User: The target is an archaeal ferritin-like diiron domain-containing protein.

Target sequence: MEVVENLKEAIKGETEARKKYELFANKAEEERYKEIARLFRTISYAESIHIKNHLKALSKITESEADLNNIVSINEEEIKKKVDSTRNNLIQSISGETYEFKKMYKSFMKNAQKEEIFLAEFTFELARGAEKIHSKLFIDYLKKLDKDKAIEDIDLYMCEICGNVELREPPDVCPNCDHDKRFFKKM

Starting minibinder: VSDETKLAIARTLERIFDRYFLKRGRRRRPAYAIEILQFFVDDFPEEERPFVREVVDAYARELDR

The two are predicted to dock like this:
Amino acid sequence: MEVVENLKEAIKGETEARKKYELFANKAEEERYKEIARLFRTISYAESIHIKNHLKALSKITESEADLNNIVSINEEEIKKKVDSTRNNLIQSISGETYEFKKMYKSFMKNAQKEEIFLAEFTFELARGAEKIHSKLFIDYLKKLDKDKAIEDIDLYMCEICGNVELREPPDVCPNCDHDKRFFKKM
Amino acid sequence: VSDETKLAIARTLERIFDRYFLKRGRRRRPAYAIEILQFFVDDFPEEERPFVREVVDAYARELDR
């Protein structure tokens, strides 16, 4: 099934993104951009949610327990080489998140529809919705950085079901996964 | 599990069911909505899962008619 390979590719990409955003958060702290660091840490944790959902879907589809260590071997030294200024790290992050929701997940959803694997289609749709929100947040924070304006010290809330991120307060219902506000974690 | 929490669970499962069974258009794939509800069971707190399963099972039985 091409969809099984799509799930593995997504798990690999999300695992690499999780590590990369962790390192970008550290860089933002070093450069004294604490609010940008919190955004990177929040979205890094959201990638863990996507990984968990993809692994669960893969396990159900293959009728076997999927293990992250058997699917992904990341090269941390190669990821470290991508760390640049916080501004350039935001640009990289926008590009990566935009590719994922406009191209990668859209393509994977079409494959899942064609193969009639509804659980995979669903988990790709769920991740795609969150990546679109992440891209918008990275764009907004880059714009504030470029205007040489202090980024407001705002609480971030992340949906533990899907990785959607909301500012200031959780909504009554997650617009991405339909779960109620009690599943939002304050970051 | 309090009655308030049971209501919140029931409303959440109804929103998901409506999105994937009723509001995506046709009723052509009822098993699809049930698979999605089943996928979420383990994301609920452990003490809530028996009630979540009860509601999901009720949806599945209704669709088998």

All structures and binding effects here are computed predictions, not measurements.

Assess whether mutating the binder from R to F at position 19 and I to L at 36 damages binding.

Reply: It does; predicted binding suffers. R19, in the first helix, forms a salt bridge with the target's D178 and hydrogen-bonds to its N176 backbone, whereas F19 only grazes D178. L36 keeps the contact with target F122, so position 19 is the likelier cause.

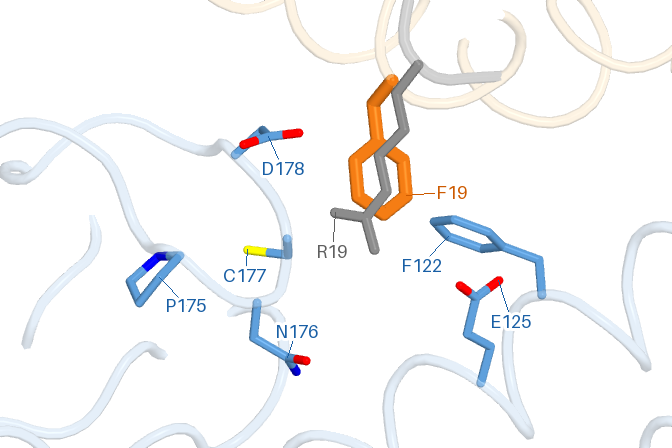
R to F at 19 near target N176 and D178, with the old side chain gray, the new orange and target residues blue. These views use one predicted model apiece and draw its polar contacts as dashes; some don't hold up in repeat predictions, and the text doesn't count them.

User: After R to L at 19 and E to Y at 35, does the binder bind more or less avidly?

Reply: Much less avidly, the prediction suggests. Position 35 only brushes the target's F118 and L119 either way. L19 again gives up arginine's polar bonds, suggesting that this acidic target loop suits a positive charge.

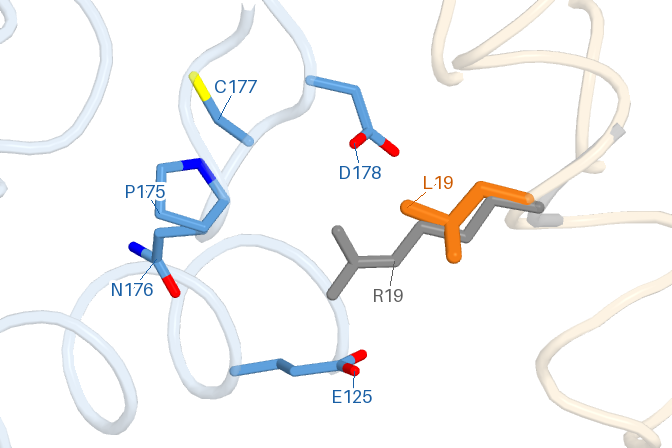
R to L at 19, with target N176 and D178.

User: Is binding diminished with Y to E at 32 and D to N at 43?

Reply: No, predicted binding is about the same, and the parent sequence stays. In the second helix, E32 rests against the target's F118 as tyrosine does. N43 trades salt bridges to target K52 and K56 for a hydrogen bond to K56, so that charge seems dispensable.

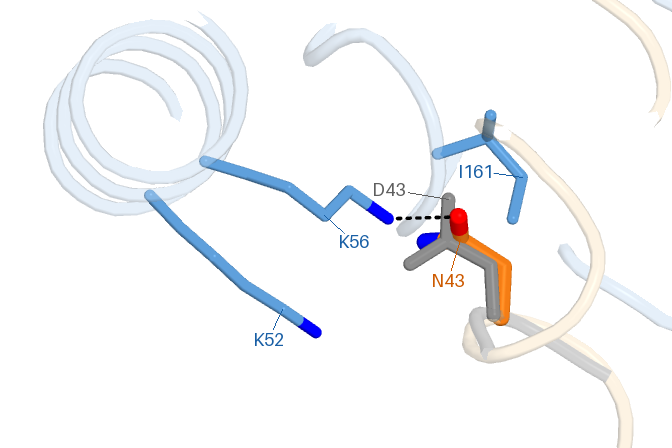
D to N at 43, with target K52, K56 and I161.

User: Do Y to W at 20 and F to N at 40 reduce binding?

Reply: No, they increase predicted binding, and this variant becomes the parent sequence. The larger W20 extends tyrosine's contact with the target's F122 to E121 and E125. N40 gives up packing against target L126 and I161 but hydrogen-bonds to H179. Either mutation could be responsible.

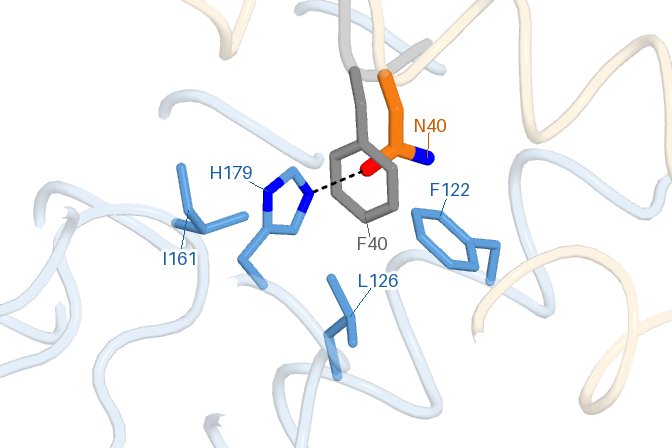
F to N at 40, with target F122, L126, I161 and H179.

User: Assess whether I to A at 16 and R to M at 28 damage binding.

Reply: They do; predicted binding suffers badly. A16 loses isoleucine's light touch on the target's C177–H179 loop. M28, between the binder's first two helices, still meets target F118 but loses the salt bridge to E121. The hydrogen bond from binder N40 also disappears, so several losses may add up.

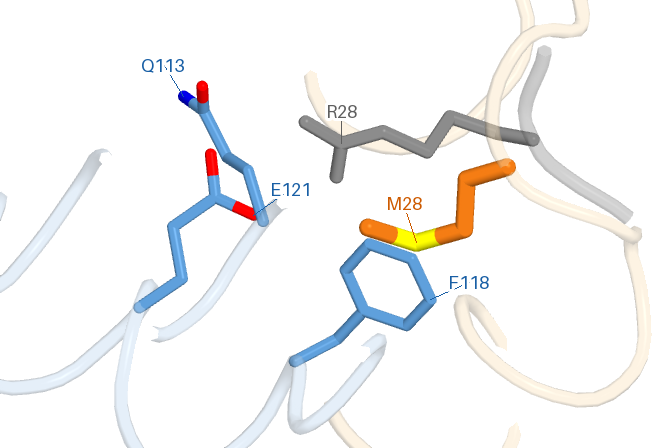
R to M at 28, with target F118 and E121.

User: After R to P at 15 and N to L at 40, is binding more or less avid?

Reply: Far less avid, as modelled. R15 lies against the target's V173 and hydrogen-bonds to its D178 backbone; proline does neither and may distort the first helix. L40 touches target H179 but cannot hydrogen-bond to it.

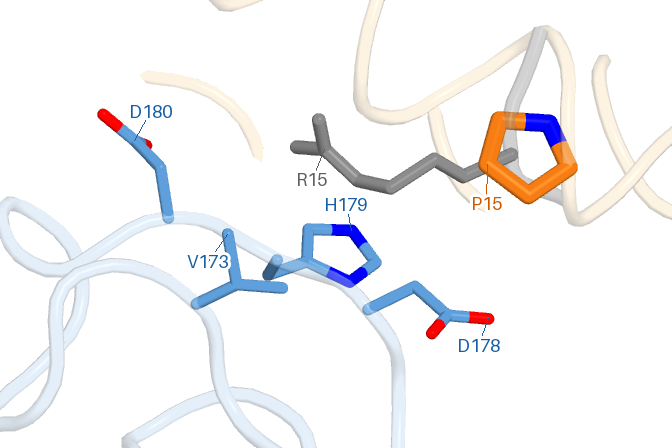
R to P at 15, with target V173 and D178.

User: Is binding diminished with A to L at 8 and R to F at 24?

Reply: No, predicted binding is enhanced, making this the new parent sequence. L8, like alanine, hardly reaches the target. F24 exchanges salt bridges to the target's E121 and E125 for packing against F118, while binder R27 and K23 take over those glutamates. The gain may come from adding aromatic contact while keeping the charges paired, though neither mutation is tested alone.

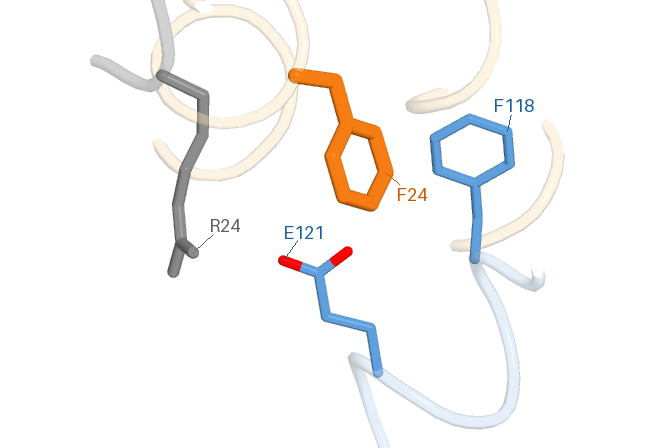
R to F at 24, with target F118 and E121 and the old binder laid onto the new pose.

User: Do R to W at 15 and F to Y at 39 reduce binding?

Reply: Yes, they reduce predicted binding. W15 loses the target's V173 and the hydrogen bond to its D178 backbone. F39 nestles among target K56, A57, K60, L119, F122 and T123; tyrosine adds a hydrogen bond to the A57 backbone but loses K60 and T123. Either change could account for the drop.

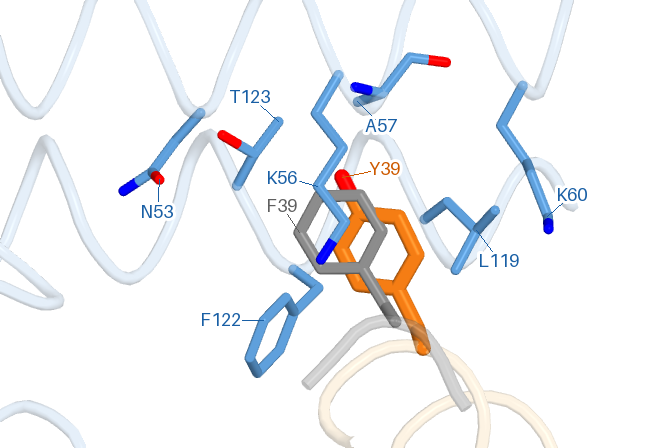
F to Y at 39, with target A57, K60, F122 and T123.

User: Assess whether N to H at 40 and F to Y at 44 damage binding.

Reply: They do; modelled binding weakens. H40 packs against the target's F122 and H179 but loses asparagine's hydrogen bond. Y44, in the loop after the second helix, keeps target H179 and F183 and gains a hydrogen bond to H179, while binder P45 slips off F183. These mixed changes offer no clear explanation.

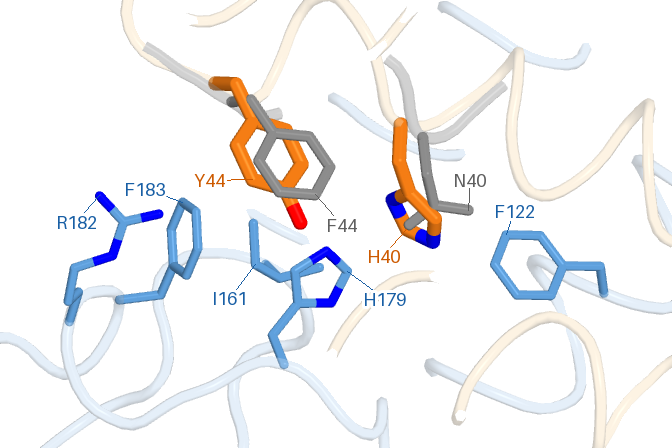
F to Y at 44 and N to H at 40, with target F122, H179 and F183.

User: After R to W at 15 and R to V at 27, is binding more or less avid?

Reply: Much less avid, by prediction. W15 again loses its backbone hydrogen bond and the target's V173. The short, uncharged V27 loses arginine's contact with target Q113 and its salt bridge to E121, which probably adds to the cost.

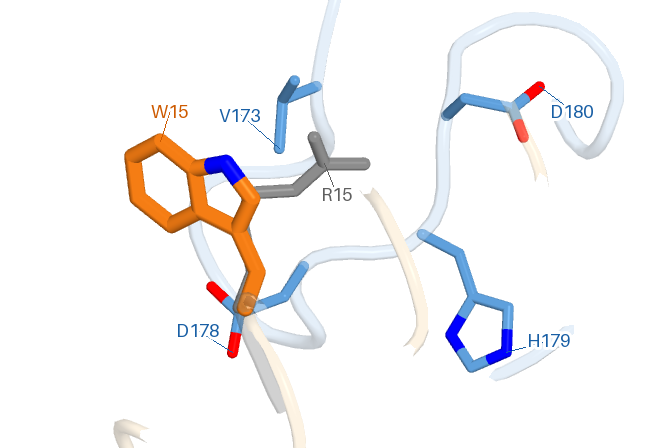
R to W at 15, with target V173 and D178.

User: Is binding diminished with L to F at 8 and K to M at 23?

Reply: Yes, predicted binding is greatly diminished. Position 8 remains marginal, just skimming the target's D180. K23 forms a salt bridge with target E125, whereas neutral M23 makes no lasting contact, so the missing charge is the likelier cause.

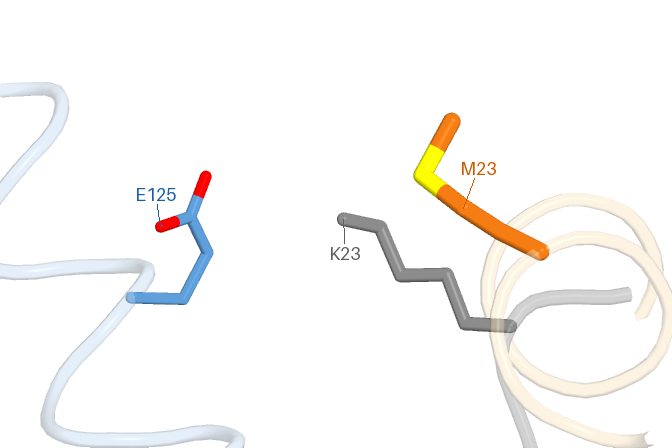
K to M at 23, with target E125.

User: Do W to F at 20 and R to H at 27 reduce binding?

Reply: Yes, computed binding falls. The smaller F20 keeps the target's F122 but no longer reaches E125. H27, like valine, loses target Q113 and E121. Both positions seem to benefit from reach.

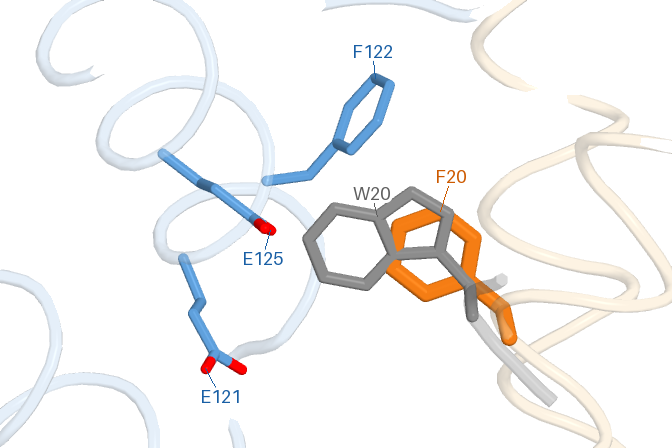
W to F at 20, with target E121, F122 and E125.

User: Assess whether F to L at 39 and D to P at 43 damage binding.

Reply: They do; predicted binding drops sharply. L39 keeps the target's L119 and F122 but loses K56, A57, K60 and T123, apparently underfilling the site. P43 still touches target I161, though proline may disturb the second helix.

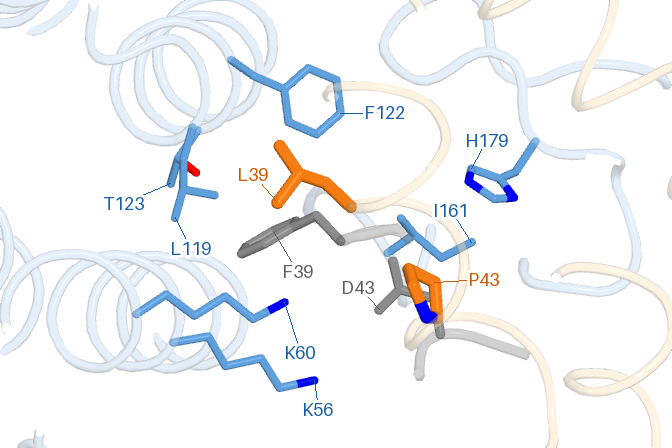
F to L at 39 and D to P at 43, with target K56, L119, F122 and I161.

User: After I to E at 9 and F to H at 44, is binding more or less avid?

Reply: Less avid, the prediction indicates. E9 turns a glancing contact with the target's R182 into a salt bridge, but sits near the like-charged D180. H44 keeps target F183 and loses H179, as does binder N40 its hydrogen bond there. Repulsion and lost contact may both contribute.

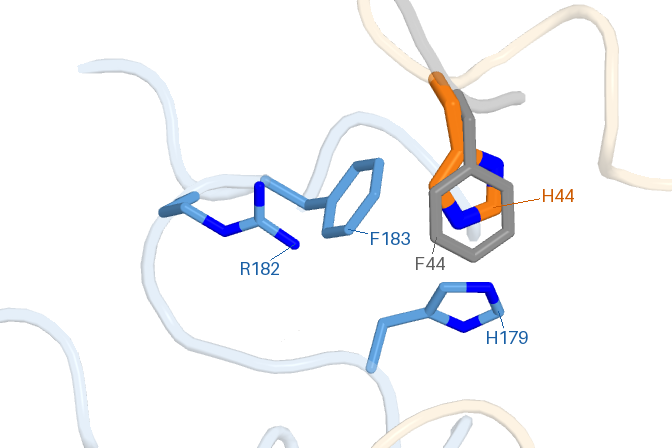
F to H at 44, with target H179 and F183.

User: Is binding diminished with F to M at 24 and F to L at 44?

Reply: Yes, predicted binding is severely diminished. M24 loses the target's F118, and L44 keeps target F183 but not H179. Flat aromatic rings probably fit these surfaces better than aliphatic chains do.

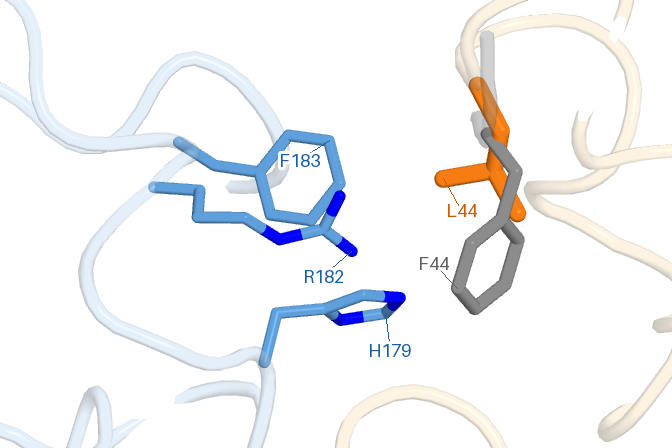
F to L at 44, with target H179 and F183.

User: Which design is best overall, and what does this target want?

Reply: The best carries A to L at 8, Y to W at 20, R to F at 24 and F to N at 40. Its modelled interface is confident, and it is predicted to bind far better than the start.

Final sequence: VSDETKLLIARTLERIFDRWFLKFGRRRRPAYAIEILQFNVDDFPEEERPFVREVVDAYARELDR

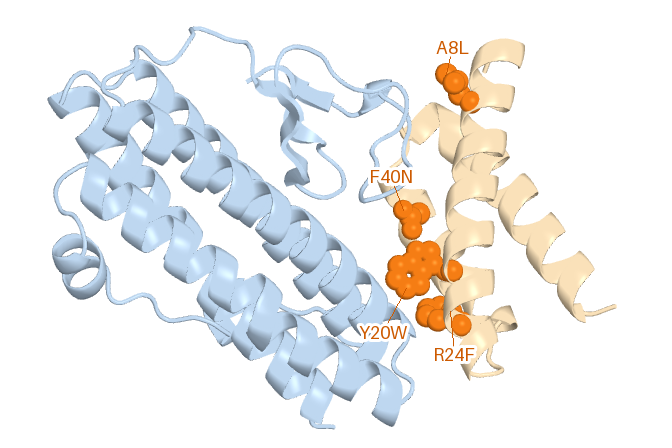
The final complex, with the target pale blue, the binder pale orange and side chains that differ from the start as orange spheres.

The predictions favor aromatic side chains against the target's rings: binder W20 on F122, F24 on F118, F44 on H179 and F183, and F39 in the site around L119 and F122. They also favor long, positive side chains beside them: binder R15 and R19 at the target's D178 loop, K23 at E125 and R27 at E121. At binder position 40, they favor an asparagine that hydrogen-bonds to target H179.

Binder positions 32 and 43 appear to tolerate E and N, respectively. The predictions argue against removing those positive charges, shrinking the key aromatics, swapping F39 or F44 for tyrosine, or putting proline in the helices. Because the mutations come in pairs, each single-position preference remains an inference.